The starting design was an antibody Fv set against a bacterial Death-on-curing family protein, where it sat across a mostly helical surface and an adjoining loop. All structures and effects on binding described here were computed, and none has been tested experimentally.

Target sequence: MSEIVWLTSDLVQAIHAQQLKLFGGPPGLRDEGALESALGRPINRAGSGEPDLAVLTAAYAFGIAKNHPFVDGNKRAALLAFVTFLGLNEIDFFVAEAEAVLMIRGLAADQIDESGFTRWIRDNWPKT

Starting design: VH: QVQLQESGPGLVKPSETLSLTCTVSGFSPSSYDVHWVRQAPGKGLEWLGVIDPDGSTTYNTPFTSRLTISVDTSKNQFSLKLSSVTAADTAVYYCAREKTFYFDHWGQGTLVTVSS VL: EIVLTQSPDFQSVTPKEKVTITCRASQSVDFHVHWYQQKPDQSPKLLIKHATLLVSGIPSRFSGSGSGTDFTLTINSLEAEDAATYYCQQSKSTLPTFGQGTKLEIK

Co-folded model of the target and the binder:
């Protein structure tokens, strides 16, 4: 696959709704523009010449975790979105769930920045 | 499967240059930072420096004038040179792979004694 | 420089007892603390990453806790093979530092 498969707003909203069925919490999109901005972040970086999927993936996670587009479940939505993005682009990214949760929480709390999150993704890139 | 192995002379005379090689396998030197850490006999761990895949280095402050770390990716080898050594540089020297800011694999270490 | 101070420096312990080792940072390191075990004449071995995450292959009797400045490594039922020196390491700054070490011996 030479073309990047991007997340759509409908897909991310479906992912968010699915995880609410499993984990609870109030439904709904708090701010549609915040979601559009979060989903545009990696596309804008690719448009400026960024080829690295790890950087683009971190931009998704950062955008959703920081922009808070949903009423609830934004951290879980960020986690599932970035993993889904990698899966759509044929990257079998695997880490223990507790580690991924810790990294997303750290990103949301400014305890790890976007470049540190990118490094974490690269360090856990599947072996080929 | 990830392995790092330090090698070099076990004895170095004072004022000379300590020179070590770290040979790696099971990962690409172009994908991971490699660090050097030493441990004087009976003492704790002391971080020396790091080299990233681009060849950029950062050294611990006391060593900036004496320490050189380099990489030869075609040979899967990292090198450490410490100039103007004294007895205080007697230690076990380790190379270690960094993964998201922790050291997940270490070499076995090599003892270097600085003595006349 | 971020200084890590471990307590105790040394402890003589009985098998099957619970052991607690602390690491205190001179400033907040958030969750960026890692724990290593070093047995005599061996290289360090990673036990706990990011304060709380047990590394694959490490026995479940080991656990880590803490955030900010105060961190704890716990061994819930000490075994004879756990006699070693334990180090904490911070990665909050670009200049990694280690605690001074805590040596455990078996009574």
């Amino acid at each position: 696959m030479s073309e990047i498969v991007w997340l759509t707003s409908d897909l991310v909203q479906a992912i968010h709704a699915q995880q609410l069925k499993l984990f609870g919490g109030p439904p709904g999109l708090r701010d549609e523009g915040a979601l559009e901005s979060a989903l545009g972040r990696p596309i804008n970086r690719a448009g400026s010449g960024e080829p690295d999927l790890a950087v683009l993936t971190a931009a998704y996670a950062f955008g959703i975790a920081k922009n808070h587009p949903f009423v609830d479940g934004n951290k879980r939505a960020a986690l599932l979105a970035f993993v889904t993005f990698l899966g759509l682009n044929e990257i079998d990214f695997f880490v223990a769930e507790a580690e991924a949760v810790l990294m997303i929480r750290g990103l949301a709390a400014d305890q790890i920045d976007e470049s540190g999150f990118t490094r974490w993704i690269r360090d856990n890139w599947p072996k080929t | 499967q990830v392995q790092l192995q330090e090698s070099g002379p076990g004895l170095v005379k004072p004022s000379e240059t300590l020179s070590l090689t770290c040979t790696v396998s099971g990962f690409s030197p172009s994908s991971y930072d490699v660090h050097w850490v030493r441990q004087a006999p009976g003492k704790g761990l002391e971080w020396l420096g790091v080299i990233d895949p681009d060849g950029s280095t950062t050294y611990n402050t006391p060593f900036t004038s004496r320490l050189t770390i380099s990489v030869d990716t075609s040979k899967n080898q990292f090198s450490l040179k410490l100039s103007s050594v004294t007895a205080a540089d007697t230690a076990v020297y380790y190379c270690a792979r960094e993964k998201t800011f922790y050291f997940d694999h270490w070499g076995q270490g090599t003892l270097v004694t600085v003595s006349s | 420089e971020i200084v890590l101070t471990q307590s105790p420096d040394f402890q003589s312990v009985t098998p099957k007892e619970k052991v607690t080792i602390t690491c205190r940072a001179s400033q907040s390191v958030d969750f960026h603390v890692h724990w290593y075990q070093q047995k005599p004449d061996q290289s360090p071995k990673l036990l706990i990453k990011h304060a709380t995450l047990l590394v694959s292959g490490i026995p479940s009797r080991f656990s880590g806790s803490g955030s900010g400045t105060d961190f704890t490594l716990t061994i819930n039922s000490l075994e004879a093979e756990d006699a070693a020196t334990y180090y904490c390491q911070q990665s909050k700054s670009t200049l990694p530092t280690f605690g001074q070490g805590t040596k455990l011996e078996i009574k």

Residues are numbered sequentially along each chain, not by an antibody convention. Heavy-chain D33 in CDR-H1 and E98 in CDR-H3 formed salt bridges with target R119, against which heavy-chain F101 also rested. Heavy-chain K99 lay against target D123, while heavy-chain T100 hydrogen-bonded to that aspartate and touched target W120.

In CDR-L1, light-chain D30 met target Q111, light-chain H32 hydrogen-bonded to that residue's backbone, and light-chain F31 contacted target L102, M103, G106 and Q111. In CDR-L2, light-chain H50 sat against target L102 and M103, and light-chain L53 against target A98, E99 and L102. From the framework, light-chain K49 made a salt bridge with target E99.

The first variant changed light-chain L to G at position 53, and it ranked far worse than the start. Leucine had covered target A98, E99 and L102, a helical patch with several aliphatic carbons to bury. With glycine, the complex could not be modeled reliably. Losing that nonpolar cover, perhaps along with a loosening of CDR-L2, was the likely cause. The starting design remained the incumbent, the best design so far and the parent of the next variant.

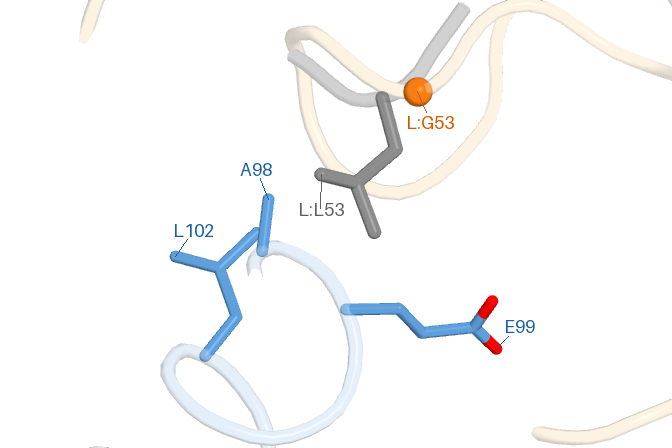
Light-chain L to G at position 53, with the old side chain in gray, the new residue in orange and target A98, E99 and L102 in blue. In every panel, a dashed line is a polar contact in that particular model; only those that persist from model to model count as bonds in the text.

Heavy-chain F to Y at position 101 was paired with light-chain P to W at position 96, and together they were predicted to be advantageous. The phenylalanine had leaned on target R119, whereas the tyrosine lay against target I112 and G116. Heavy-chain K99 also gained a hydrogen bond to the backbone of target D123. Light-chain position 96, in CDR-L3, had no consistent target contact before or after. The tyrosine may have found a better seat, or the tryptophan may have reshaped nearby loops, but neither was tested alone. Both mutations were carried forward.

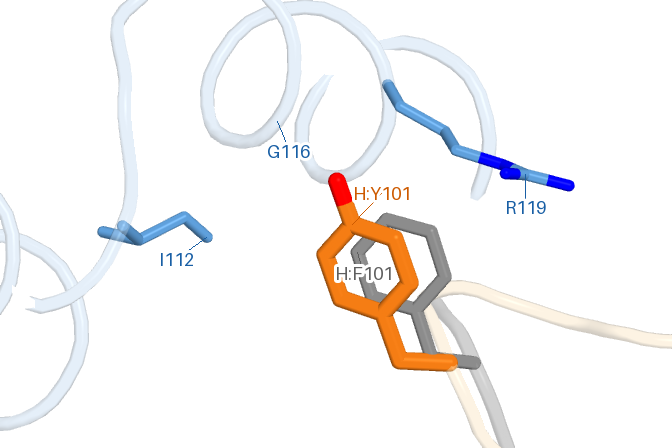
Heavy-chain F to Y at position 101, with target I112, G116 and R119.

The next variant combined heavy-chain Y to I at position 101 with light-chain F to Y at position 31. Predicted affinity decreased sharply. In the incumbent, heavy-chain Y101 touched target I112 and G116, and light-chain F31 touched target L102 and Q111; the variant had no dependable placement. Isoleucine removed a flat ring at one site, while tyrosine added a hydroxyl near a partly nonpolar surface at the other. Either could have been responsible, and both were dropped.

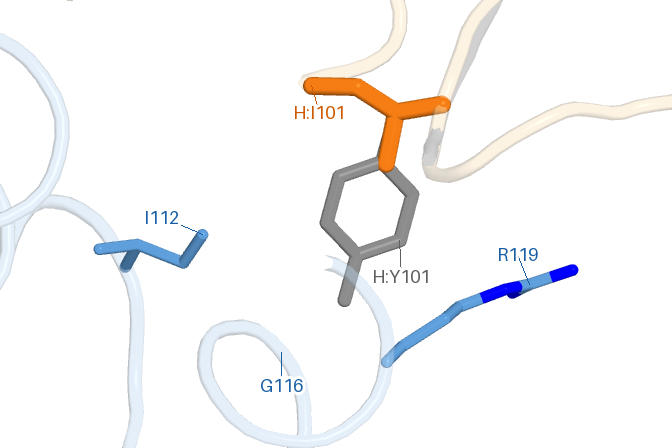
Heavy-chain Y to I at position 101, overlaid on the earlier design's pose, with target I112, G116 and R119.

On its own, light-chain F to I at position 31 was predicted to be severely damaging. The ring had rested on target L102 and Q111, and without it the binding arrangement became uncertain. Because isoleucine is also hydrophobic, the result suggested that this surface needed the reach or flat shape of phenylalanine as well as its nonpolar character.

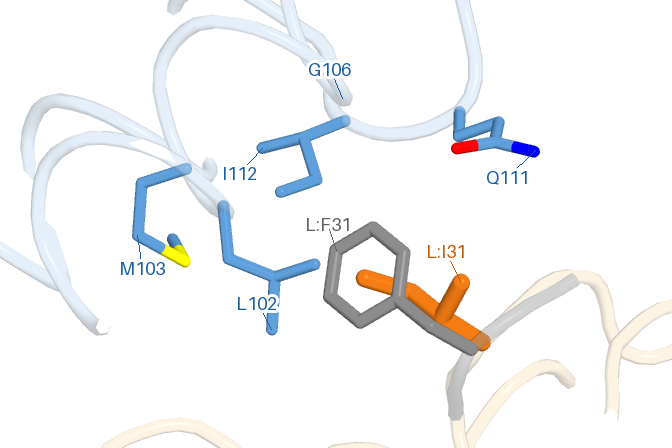
Light-chain F to I at position 31, with target L102, M103, G106, Q111 and I112.

Changing heavy-chain E to T at position 98 was computed to be highly unfavorable. Glutamate had both lain against target R119 and paired with its positive charge, while the short, neutral threonine kept no regular contact with the target. Heavy-chain K99 lost its hydrogen bond to the target D123 backbone, and heavy-chain Y101 left target I112 and G116. Light-chain F31 picked up target G106 and I112, evidently without compensating. The salt bridge therefore seemed to help position the rest of CDR-H3.

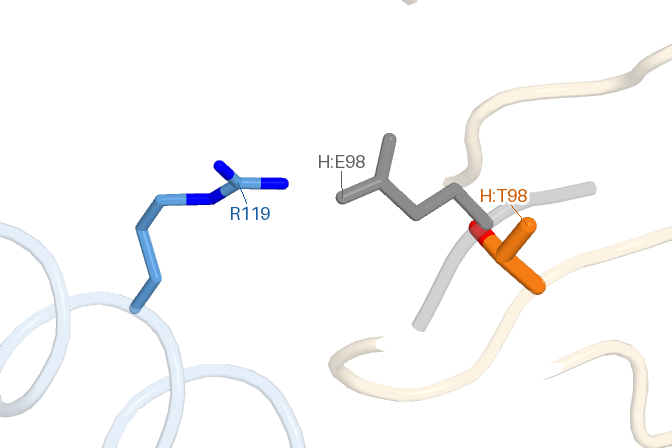
Heavy-chain E to T at position 98, with target R119.

Light-chain D to L at position 30 was predicted to diminish binding greatly. Aspartate had sat against target Q111, and the leucine variant yielded no trustworthy model of the complex. A small, polar side chain probably suited the glutamine's surroundings better than a larger, oily one, although an effect on the shape of CDR-L1 was also possible.

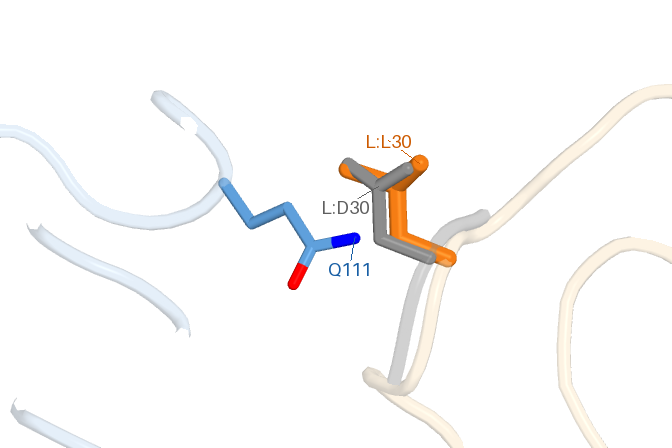
Light-chain D to L at position 30, with target Q111.

A variant carrying light-chain L to N at position 53 ranked far worse than the incumbent. Leucine's fit against target A98, E99 and L102 gave way to an ill-defined complex. Asparagine is close to leucine in size but ends in a polar amide that is costly to withdraw from water, so filling the space was apparently not enough.

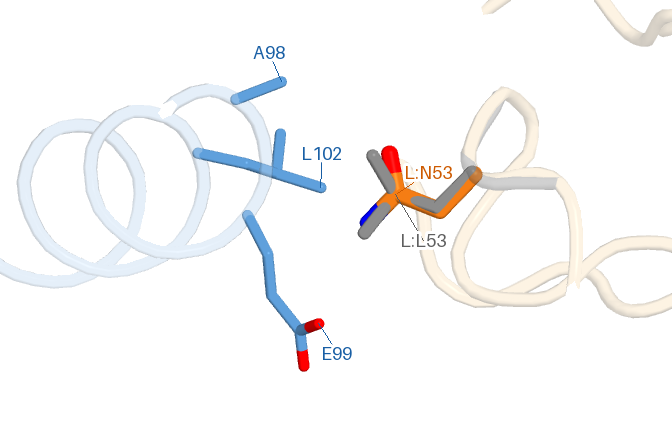
Light-chain L to N at position 53, overlaid on the earlier design's pose, with target A98, E99 and L102.

With heavy-chain D to N at position 54, predicted affinity increased. Neither residue at this CDR-H2 position made lasting contact with the target, so the contacts did not explain the gain. The mutation removed a negative charge while roughly preserving shape, which might have eased long-range repulsion from acidic target residues. This variant became the incumbent.

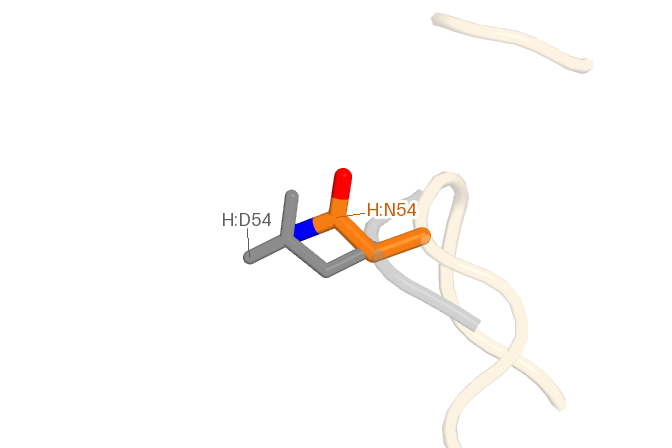
Heavy-chain D to N at position 54, with no target residue close enough to be drawn.

Light-chain T to D at position 94 was predicted to be tolerated, ranking about level with the incumbent. This CDR-L3 position did not engage the target with either side chain, which probably left room for the added charge. Heavy-chain E98 gained packing against target R119 without evident benefit, and the mutation was not kept.

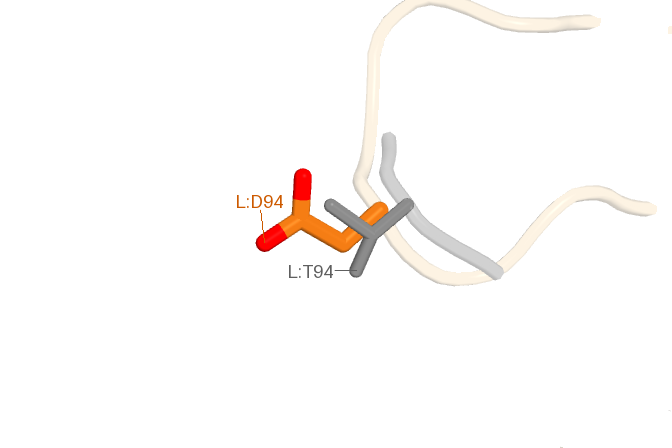
Light-chain T to D at position 94, with no target residue near enough to show.

Light-chain L to E at position 53 was computed to be strongly unfavorable. Where leucine had covered target A98, E99 and L102, glutamate could not be assigned reliable contacts. In the incumbent's arrangement, it would have placed a negative charge beside target E99 and over nonpolar side chains, a plausible source of both repulsion and poor burial.

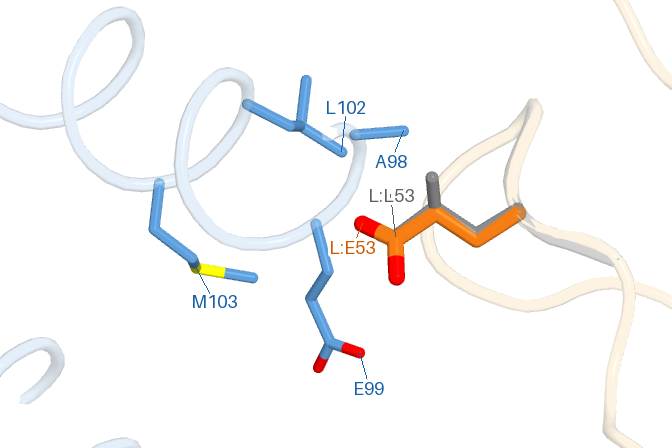
Light-chain L to E at position 53, overlaid on the earlier design's pose, with target A98, E99, L102 and M103.

Another variant put light-chain L to W at position 53, and predicted affinity decreased steeply. No convincing arrangement replaced leucine's packing with target A98, E99 and L102. Tryptophan offers ample nonpolar surface, but its rigid rings may have been too bulky. Taken with glycine, asparagine and glutamate, it pointed to a need for both hydrophobicity and moderate size.

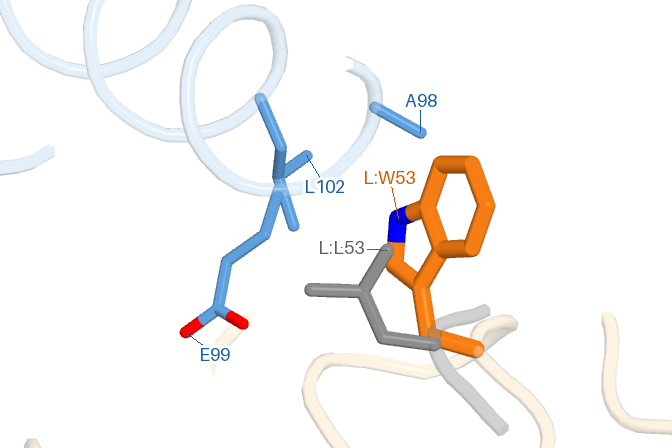
Light-chain L to W at position 53, with target A98, E99 and L102.

Heavy-chain E to Y at position 98 was predicted to be very damaging. The salt bridge with target R119 vanished, and tyrosine only grazed the arginine. Heavy-chain Y32 gained packing and a backbone hydrogen bond with target D123, and heavy-chain T100 met target R119. However, heavy-chain K99 lost its hydrogen bond to target D123, heavy-chain Y101 left target G116, and light-chain H50 left target M103. Since small and large neutral replacements both fared badly, the negative charge seemed the important feature.

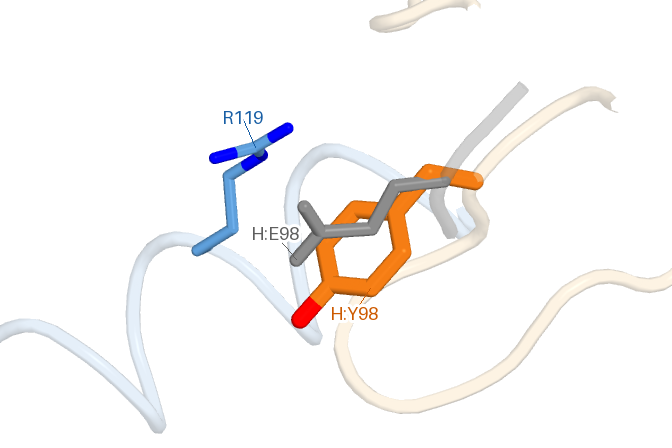
Heavy-chain E to Y at position 98, with target R119.

The variant with heavy-chain T to H at position 100 ranked much worse. Threonine had nestled against target W120 and held target D123 through backbone and side-chain hydrogen bonds. Histidine left the binder's placement unresolved. Its larger ring probably could neither fit the same space nor reproduce the hydroxyl's geometry.

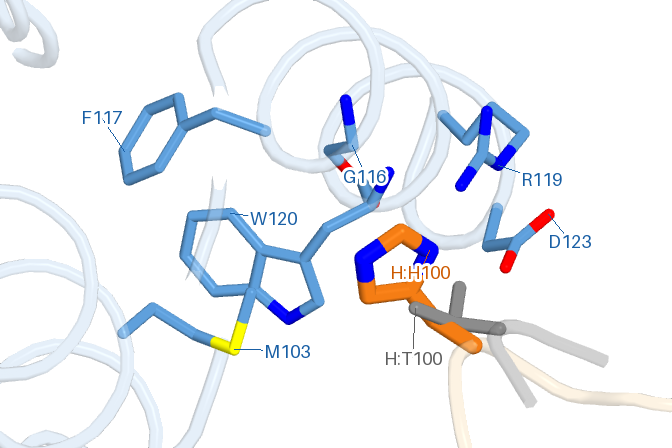
Heavy-chain T to H at position 100, with target M103, G116, F117, R119, W120 and D123.

Light-chain T to I at position 52 left predicted affinity essentially unchanged. This CDR-L2 threonine had only brushed target L102, whereas isoleucine settled against it. Other light-chain residues already contacted that leucine, so further cover may have added little. The incumbent was retained.

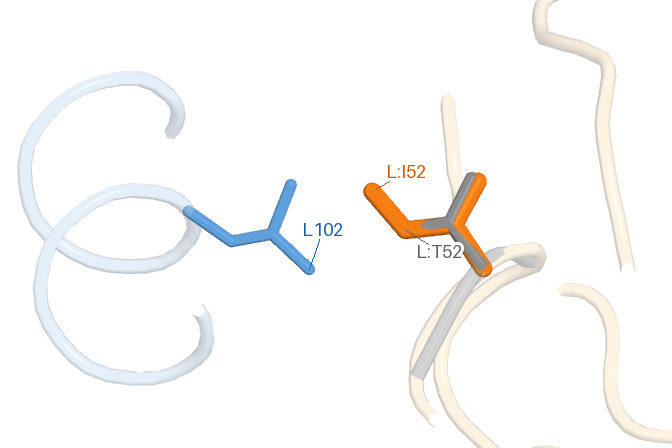
Light-chain T to I at position 52, with target L102.

Heavy-chain K to V at position 99 and light-chain H to L at position 50 were introduced together, and the pair was predicted to diminish binding substantially. Lysine had lain against target D123 and hydrogen-bonded to its backbone, but valine scarcely reached target D123 and N124. Histidine had covered target L102 and M103, whereas leucine met target E99, seemingly a poorer partner for a nonpolar group. Heavy-chain Y101 also lost target G116. New contacts from heavy-chain Y32 to target D123 and from light-chain F31 to target G106 did not make up the difference. The two mutations' effects could not be separated, and neither was kept.

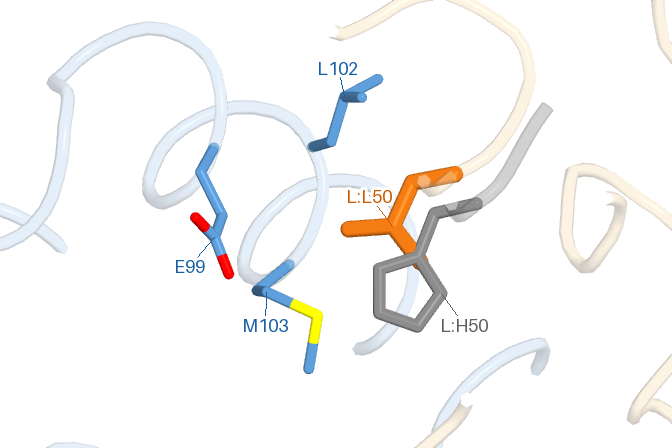
Light-chain H to L at position 50, with target E99, L102 and M103.

Heavy-chain Y to W at position 32 was predicted to boost binding. In CDR-H1, tyrosine had made only glancing contact with target D123, while tryptophan rested against it. The broader ring probably covered this part of the helix more fully, enough to outweigh the loss of the hydrogen bond from heavy-chain K99 to the target D123 backbone. The mutation was kept.

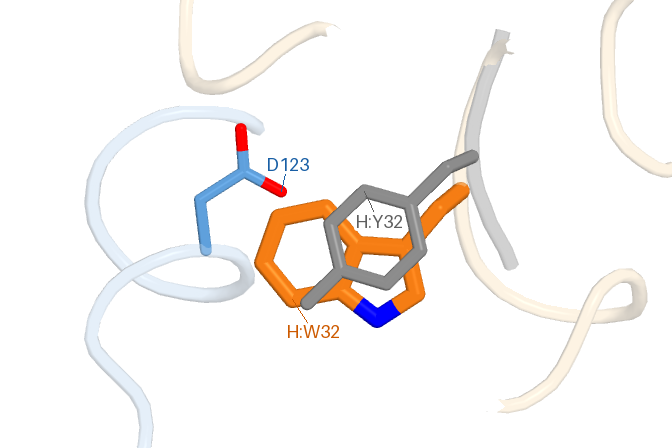
Heavy-chain Y to W at position 32, with target D123.

That variant was the best overall and ranked far better than the start, with a confidently modeled interface. It carried heavy-chain Y to W at position 32, D to N at position 54 and F to Y at position 101, plus light-chain P to W at position 96.

Final design: VH: QVQLQESGPGLVKPSETLSLTCTVSGFSPSSWDVHWVRQAPGKGLEWLGVIDPNGSTTYNTPFTSRLTISVDTSKNQFSLKLSSVTAADTAVYYCAREKTYYFDHWGQGTLVTVSS VL: EIVLTQSPDFQSVTPKEKVTITCRASQSVDFHVHWYQQKPDQSPKLLIKHATLLVSGIPSRFSGSGSGTDFTLTINSLEAEDAATYYCQQSKSTLWTFGQGTKLEIK

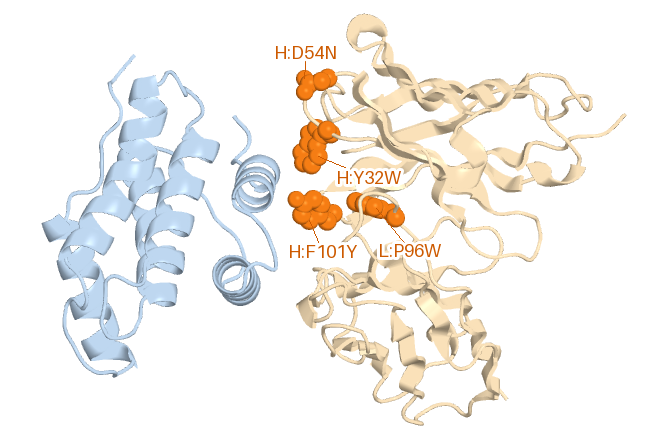
The whole final complex, with the target in pale blue, the binder in pale orange and the side chains that differ from the start as orange spheres.

Around target R119, W120 and D123, the predictions favored an acidic heavy-chain E98, a compact, hydrogen-bonding heavy-chain T100 and a broad aromatic heavy-chain W32. They also favored heavy-chain Y101 against target I112 and G116, though its gain was seen only together with light-chain W96, and a neutral heavy-chain N54 outside the direct contacts. From target A98 to Q111, they preferred a medium-sized hydrophobic light-chain L53, an aromatic light-chain F31 and a small, polar light-chain D30.

The best model also kept heavy-chain K99 against target D123 and N124, and light-chain H50 against target L102 and M103; replacing them together was computed to be costly. The salt bridges from heavy-chain D33 and light-chain K49 and the hydrogen bond from light-chain H32 persisted but were never tested by mutation. The predictions argued against removing the charge at heavy-chain position 98, enlarging heavy-chain position 100, putting aliphatic residues at light-chain positions 30 or 31, and making light-chain position 53 tiny, polar, acidic or bulky.